Interviewer: How does a small helical binder cover exposed tyrosines and leucines while also satisfying the polar and charged groups around them? That is the problem at this site on integrase.

The target sequence is MSKPFDMELFLGGVLSGSYSTRQRHLRQAKAIQVAIFNRWHKDNPWAWQQKHLAWFLNHHVNSYAESTRYYYLLTIHFLTLRLGKPWRFEG

The starting minibinder is SSSRRLYRMLVRAYRFMRREYRSYRADPSATAEIFAELLDDIRLLRDLLAHFRRNEADDEDDRRYLAMMISEFDAIIRDLRRRVARLEAEEAA

In silico complex, binder last:
Amino acid sequence: MSKPFDMELFLGGVLSGSYSTRQRHLRQAKAIQVAIFNRWHKDNPWAWQQKHLAWFLNHHVNSYAESTRYYYLLTIHFLTLRLGKPWRFEG
Amino acid sequence: SSSRRLYRMLVRAYRFMRREYRSYRADPSATAEIFAELLDDIRLLRDLLAHFRRNEADDEDDRRYLAMMISEFDAIIRDLRRRVARLEAEEAA
């Protein structure tokens, strides 16, 4: 089995703040990676589109506490910063 | 639309973080670490609000509300930095 794309290395340039804050973002980024891989078999964030991140935020986390959804929103912001992609939602 | 849905989520996130700030500010047991974590999160949400206002928001009322949210978060960030510095100095003494 091939090694999943290294999210820690990928985000190392943009993660900031306290140790606990950085670890939360990394844990959440790995959860996003697993979810997108399970649905589209894409573990490499360079292959992700905005629709994949929007799907996670709007569909996968609906059963979570509302506050957890806001923390995932922040983690997705880190991902878009690292990818060099602005937040864009097309209706 | 997707931009409208994101805007509503940003407003709810702003209200949540503002409530967390007010709650911890009023809590005498809150630690420097708690305020530092809140500072990290509010800074990041402030950046996202600014990004959305600059690149996605085209409704005048939304842009004005976003500007107010950003301004309030800038004040909260200044207060949180002071609280973290004060509490860390007290721990070192």

Designer: The binder's first helix lies against target Tyr70 and Tyr71 and reaches the target's C-terminal loop. Its second helix runs from target Ser20 and Arg24 across Leu74 and His77. Every structure and effect on binding here is computed, not measured.

Interviewer: Each variant alters the binder and is compared with the best design so far. What does p.Met9Phe do?

Designer: Met9, in the first helix, rests against target Leu57, Arg69, Tyr70 and Leu73. The substitution is computed to be strongly unfavorable. No reliable binding pose emerges; perhaps a rigid ring cannot settle where flexible methionine does in this particular binder.

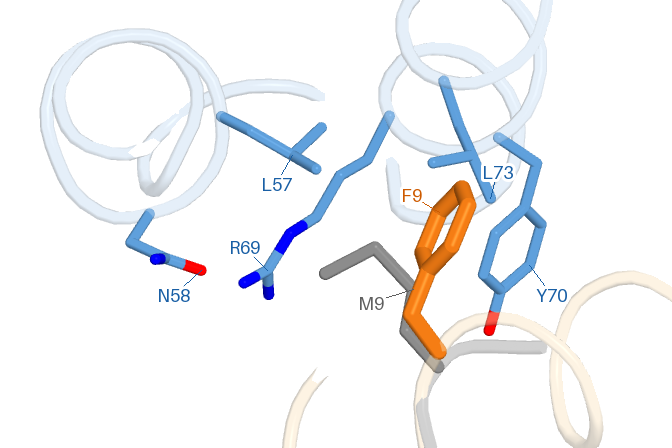
Binder p.Met9Phe is overlaid on the earlier pose, old side chain gray and new orange, with target Leu57, Arg69, Tyr70 and Leu73 in blue. Throughout, dashed lines are the polar contacts of just the one model drawn; only those that persist from model to model count as bonds in the text.

Interviewer: What about p.Glu37Tyr, p.Leu44His and p.Glu56Phe in the second helix?

Designer: Glu37 hydrogen-bonds to target Ser20, Leu44 nestles against target Leu74, His77 and Phe78, and Glu56 touches target Arg88. Together, the changes are computed to be very unfavorable, leaving the binder's placement uncertain. Polar histidine may suit that greasy patch poorly, but its effect is not isolated.

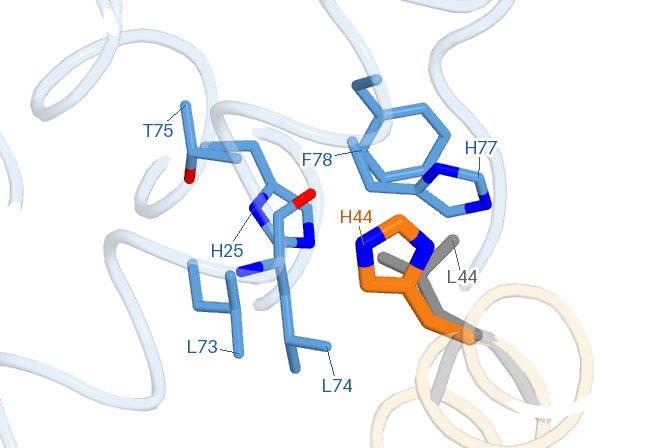
Binder p.Leu44His is overlaid on the earlier pose near target Leu74, His77 and Phe78.

Interviewer: And p.Leu6Tyr?

Designer: Leu6, early in the first helix, contacts target Trp87 and Phe89. Tyrosine is computed to be strongly favorable and is carried forward. The pose shifts, with Tyr6 lying against target Arg88, binder Arg5 forming a salt bridge to target Glu90, and binder Met9 reaching target Gly91. Binder Leu45, Asp47 and Leu48 lose contacts with target Leu74, His77 and Leu73, respectively. Aromatic rings pair well with arginine, though the benefit may come from the whole rearrangement.

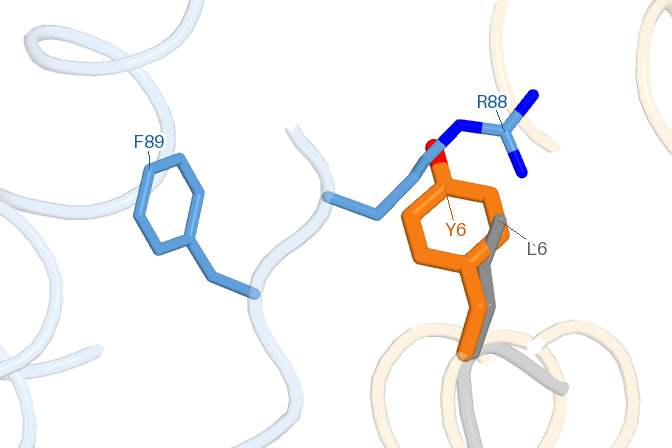
Binder p.Leu6Tyr appears by target Arg88 and Phe89, with the old binder overlaid on the new pose.

Interviewer: On that background, how do p.Arg5Ala, p.Phe16Ala and p.Met17Leu fare?

Designer: Arg5 pairs with target Glu90. Farther along the helix, Phe16 covers target Ser67, Tyr70 and Tyr71, and Met17 also meets that Tyr71. This variant is computed to be markedly unfavorable. Ala5 still touches Glu90 without the salt bridge, Ala16 retains only Tyr70, and Leu17 keeps Tyr71. Losing charge pairing and aromatic surface probably outweighs new hydrogen bonds to target Ser67 and His25.

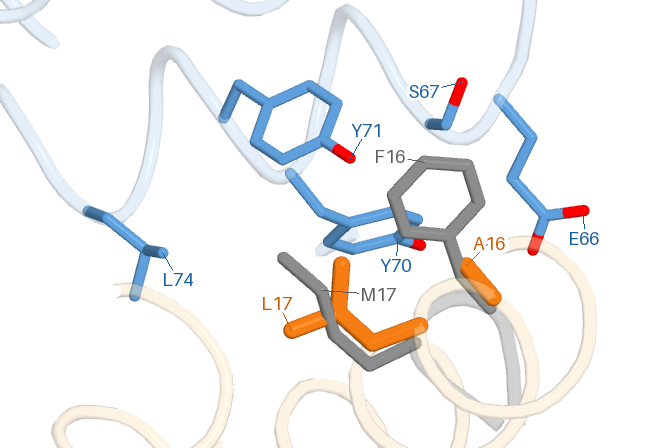
Binder p.Phe16Ala and p.Met17Leu are shown with target Ser67, Tyr70 and Tyr71.

Interviewer: Suppose p.Met17Leu comes with p.Ser2Asn and p.Glu20Gly?

Designer: In the first helix, Ser2 grazes target Glu90, while Met17 touches target Tyr71 and Glu20 hydrogen-bonds to it. The combination is computed to be highly unfavorable and yields no dependable complex. Glycine cannot make that side-chain bond and may loosen the helix, although either other change could contribute.

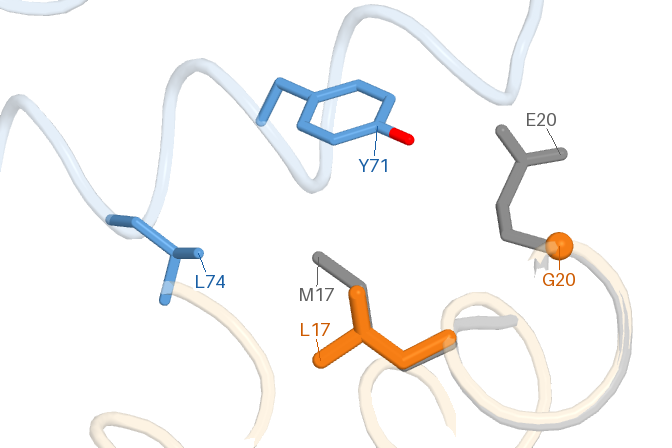
Binder p.Met17Leu and p.Glu20Gly are overlaid on the earlier pose beside target Tyr71 and Leu74.

Interviewer: What happens with p.Arg12Tyr, p.Asp41Ile and p.Leu48Asn?

Designer: Arg12 lies on target Tyr70 and hydrogen-bonds to the target's Gly91 backbone. In the second helix, Asp41 forms a salt bridge with target Arg24 and touches target Leu74, while Leu48 skims target His77. The result is computed to be strongly unfavorable. The binder sits differently, with Ile41 against target Arg27 and Ala31, Asn48 against target Val34 and Asn38, and Tyr12 without a consistent partner. The lost polar contacts may have helped specify its position.

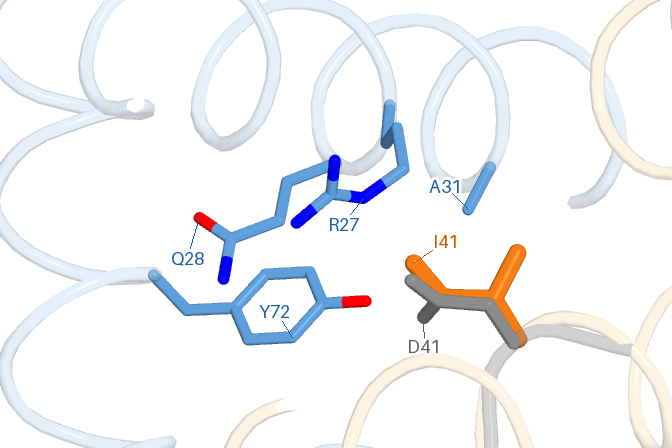
Binder p.Asp41Ile appears near target Arg27 and Ala31, with the old binder overlaid on the new pose.

Interviewer: How does p.Met9Gln compare?

Designer: Met9 now contacts target Tyr70, Leu73, Glu90 and Gly91. Glutamine is computed to be very unfavorable, with no convincing pose. It has similar reach, so the likely cost is burying a polar amide against nonpolar surface.

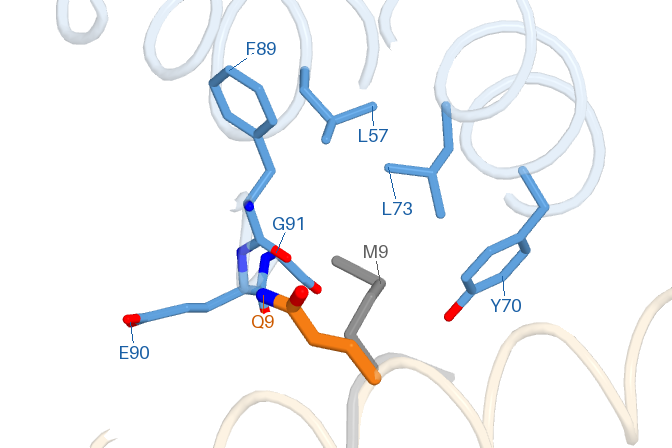
Binder p.Met9Gln is overlaid on the earlier pose among target Tyr70, Leu73, Glu90 and Gly91.

Interviewer: And p.Tyr6Ser, p.Glu33Leu and p.Asp41Val together?

Designer: Tyr6 leans on target Arg88, second-helix Glu33 touches target Ser20, and Asp41 pairs with target Arg24. This set is computed to be unfavorable by a wide margin. The binder cannot be placed reliably, plausibly because a ring and a salt bridge disappear at once.

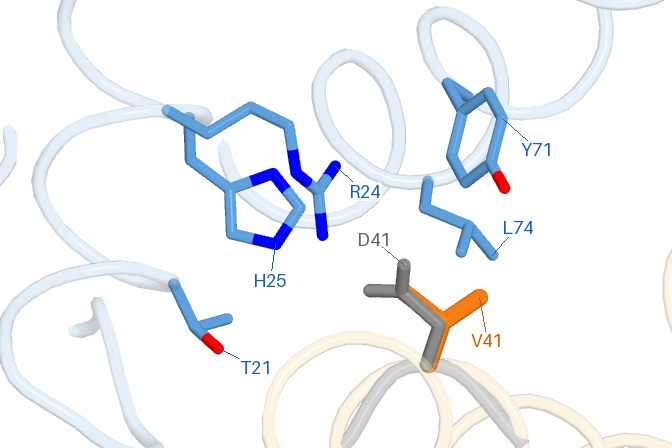
Binder p.Asp41Val is overlaid on the earlier pose near target Arg24, His25 and Leu74.

Interviewer: What does p.Asp41Met do alone?

Designer: It replaces the carboxylate beside target Arg24 and Leu74, and is computed to be strongly unfavorable. No trustworthy pose remains. This single change suggests that pairing with the arginine matters more here than offering hydrophobic surface to the leucine.

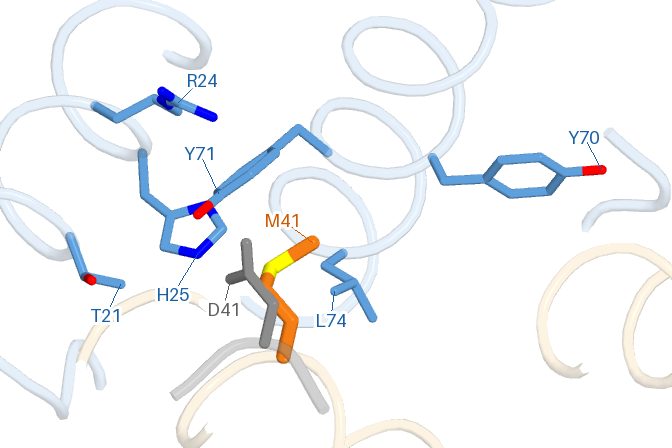
Binder p.Asp41Met is shown with target Arg24, Tyr71 and Leu74.

Interviewer: What of p.Ala13Met, p.Phe16His and p.Asp41Glu?

Designer: First-helix Ala13 touches target Tyr70, Phe16 spans target Ser67, Tyr70 and Tyr71, and Asp41 pairs with target Arg24. The variant is computed to be markedly unfavorable. Yet Glu41 keeps the salt bridge and hydrogen-bonds to target His25, Met13 adds target Leu74, and His16 trades target Tyr71 for Glu66. Binder Arg19 also pairs with that glutamate, while binder Arg12 and Glu33 lose their contacts. These mixed changes do not clearly explain so large a setback.

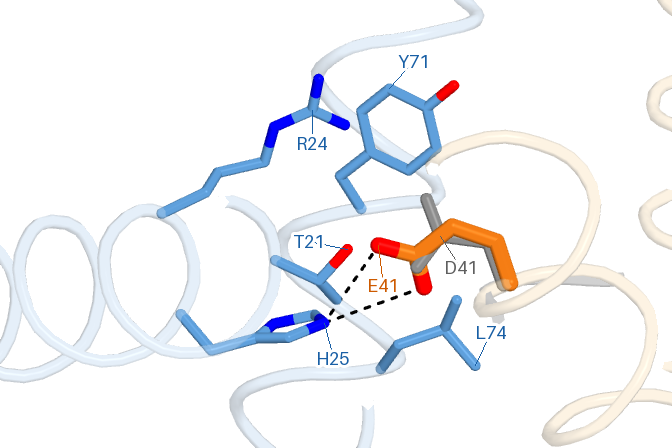
Binder p.Asp41Glu is shown with target Arg24, His25, Tyr71 and Leu74.

Interviewer: And p.Ala13Glu?

Designer: Alanine's methyl group sits against target Tyr70. Glutamate is computed to be highly unfavorable, and the docking becomes uncertain. A larger, charged group is probably hard to accommodate against that ring.

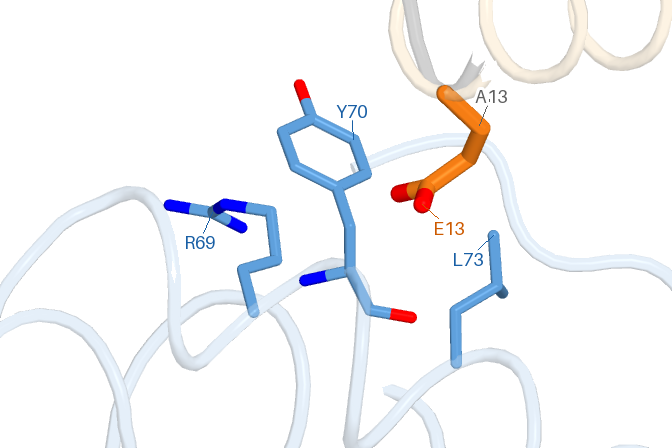
Binder p.Ala13Glu is overlaid on the earlier pose by target Arg69, Tyr70 and Leu73.

Interviewer: How about p.Met9Ala, p.Asp40Glu and p.Leu44Glu?

Designer: Met9 lies by target Tyr70 and Leu73, and Leu44 by target Leu74, His77 and Phe78. Second-helix Asp40 touches target Gly17 and hydrogen-bonds to target Ser18 and Thr21. The trio is computed to be very unfavorable, without a credible pose. Lost packing, an overlong hydrogen-bonding side chain and a buried charge are all possible causes.

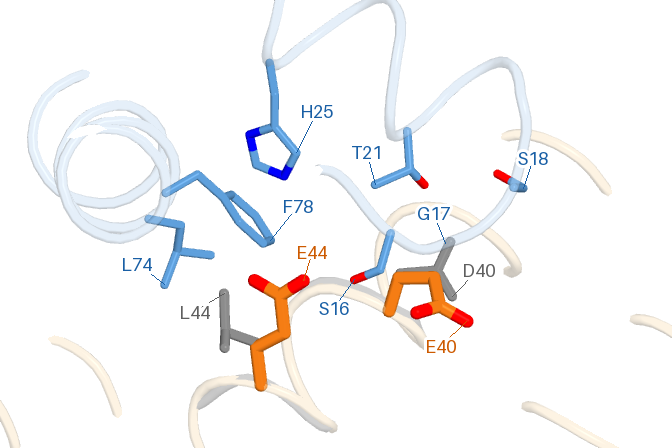
Binder p.Leu44Glu and p.Asp40Glu are overlaid on the earlier pose near target Ser18, Thr21, Leu74 and Phe78.

Interviewer: What follows from p.Glu56Ser?

Designer: In the best design so far, Glu56 forms a salt bridge with target Arg88. Serine is computed to be strongly unfavorable, leaving the binding mode unresolved. Short and neutral, it presumably cannot secure this end of the interface.

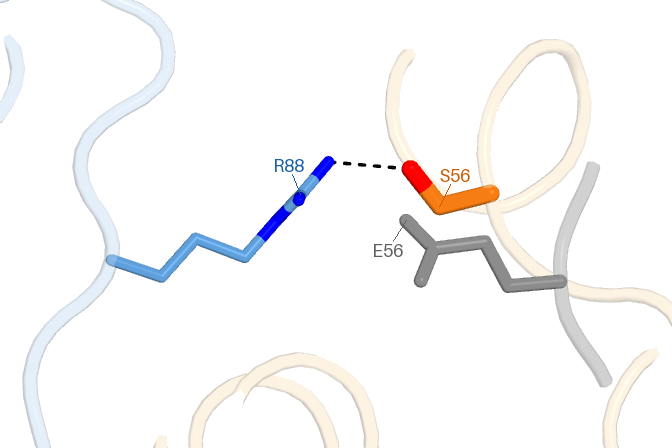
Binder p.Glu56Ser is shown with target Arg88.

Interviewer: What about p.Met9Phe, p.Met17Phe and p.Glu37Val?

Designer: Met9 contacts target Tyr70, Leu73, Glu90 and Gly91, and Met17 meets target Tyr71. Glu37 hydrogen-bonds to target Ser20 and pairs with target Arg24. The combination is computed to be favorable, and all three are carried forward. Phe9 keeps methionine's partners and adds target Leu57, Phe17 spreads over target Tyr70, Tyr71 and Leu74, and Val37 makes only glancing contact. Binder Glu33 gains a hydrogen bond to target Ser20, while binder Glu20 loses its bond to target Tyr71.

Broader aromatic packing may explain the gain, but no substitution can take sole credit. Since p.Met9Phe fares badly in the starting design, its fit may depend on the pose adopted with Tyr6 or on its companions here.

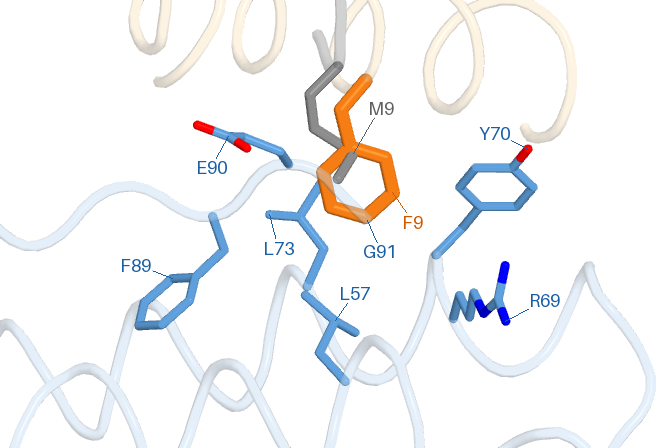
Binder p.Met9Phe is shown among target Leu57, Tyr70, Leu73, Glu90 and Gly91.

Interviewer: And p.Arg78Ala?

Designer: Arg78, in the third helix, has no lasting contact with the target. The change is computed to be essentially neutral and is not kept. Alanine finds no partner either, as expected away from the interface.

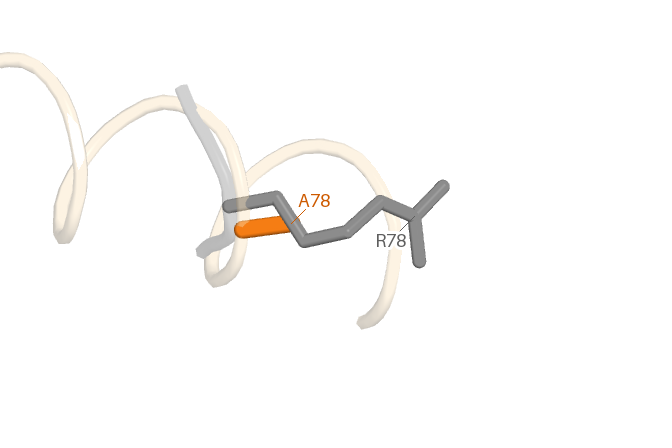
Binder p.Arg78Ala is shown with no target residue near enough to draw.

Interviewer: How do p.Arg5Gly, p.Phe9Pro and p.Glu33Met fare?

Designer: Arg5 pairs with target Glu90, Phe9 sits among target Leu57, Tyr70 and Leu73, and Glu33 hydrogen-bonds to target Ser20. Replacing them is computed to be highly unfavorable, with no well-defined complex. Besides removing those interactions, the changes put glycine and proline into the first helix, which probably destabilizes it.

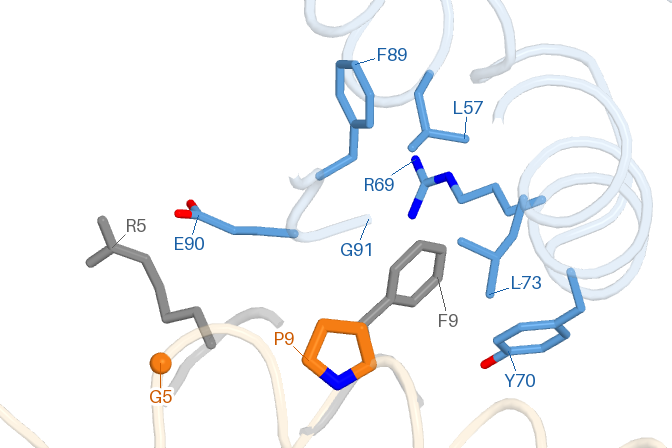
Binder p.Phe9Pro and p.Arg5Gly are overlaid on the earlier pose near target Tyr70, Leu73 and Glu90.

Interviewer: What do p.Ala13Met, p.Asp47Glu and p.Leu48Ile give?

Designer: Ala13 touches target Tyr70, Leu48 touches target His77, and Asp47 has no regular partner. This variant is computed to be unfavorable and is set aside. Met13 adds target Leu74, Ile48 keeps the histidine, and Glu47 stays unengaged. Despite new contacts to target Tyr71 elsewhere, binder Phe9 loses target Leu57, and binder Arg12 and Phe17 lose target Tyr70. Methionine may crowd its neighbors, though that effect is not isolated.

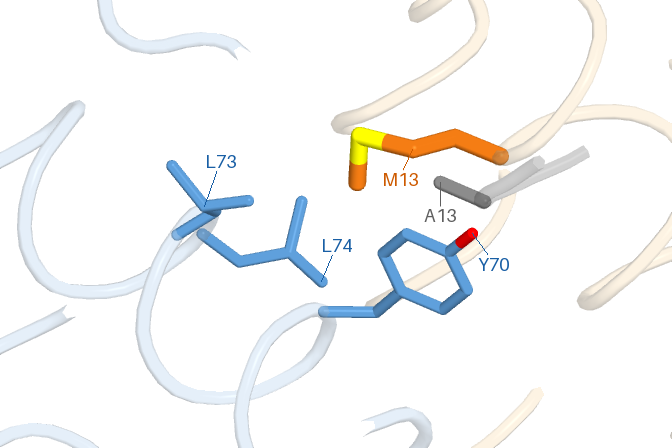
Binder p.Ala13Met is shown with target Tyr70, Leu73 and Leu74.

Interviewer: Which design is best overall?

Designer: The one carrying p.Leu6Tyr, p.Met9Phe, p.Met17Phe and p.Glu37Val, which is computed to be far more favorable than the start.

Its sequence is SSSRRYYRFLVRAYRFFRREYRSYRADPSATAEIFAVLLDDIRLLRDLLAHFRRNEADDEDDRRYLAMMISEFDAIIRDLRRRVARLEAEEAA

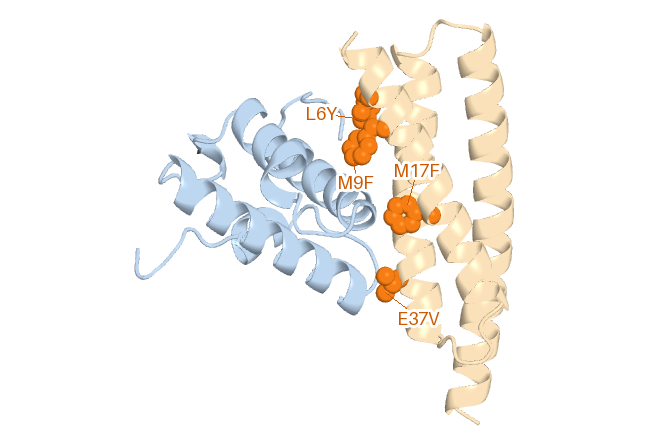
The whole final complex shows the target in pale blue and the binder in pale orange, with side chains that differ from the start as orange spheres.

Interviewer: So what does this target want from a binder?

Designer: The predictions favor a hydrophobic center. Binder Phe9, Phe16 and Phe17 surround target Tyr70 and reach its neighbors, with a small alanine at position 13 between them, while binder Leu44 covers target Leu74, His77 and Phe78. The ring at position 9 appears to need the right surroundings.

Around that center, they favor matched polar partners: binder Asp41 for target Arg24, and binder Tyr6 and Glu56 for target Arg88, each supported by a single substitution. Binder Arg5 pairs with target Glu90, and binder Arg12, Glu33 and Asp40 supply hydrogen bonds, though the evidence for these comes from combined changes.

They argue against polar or charged replacements in the hydrophobic center, extra bulk at position 13, removing the acids at 41 and 56, and glycine or proline in the first helix.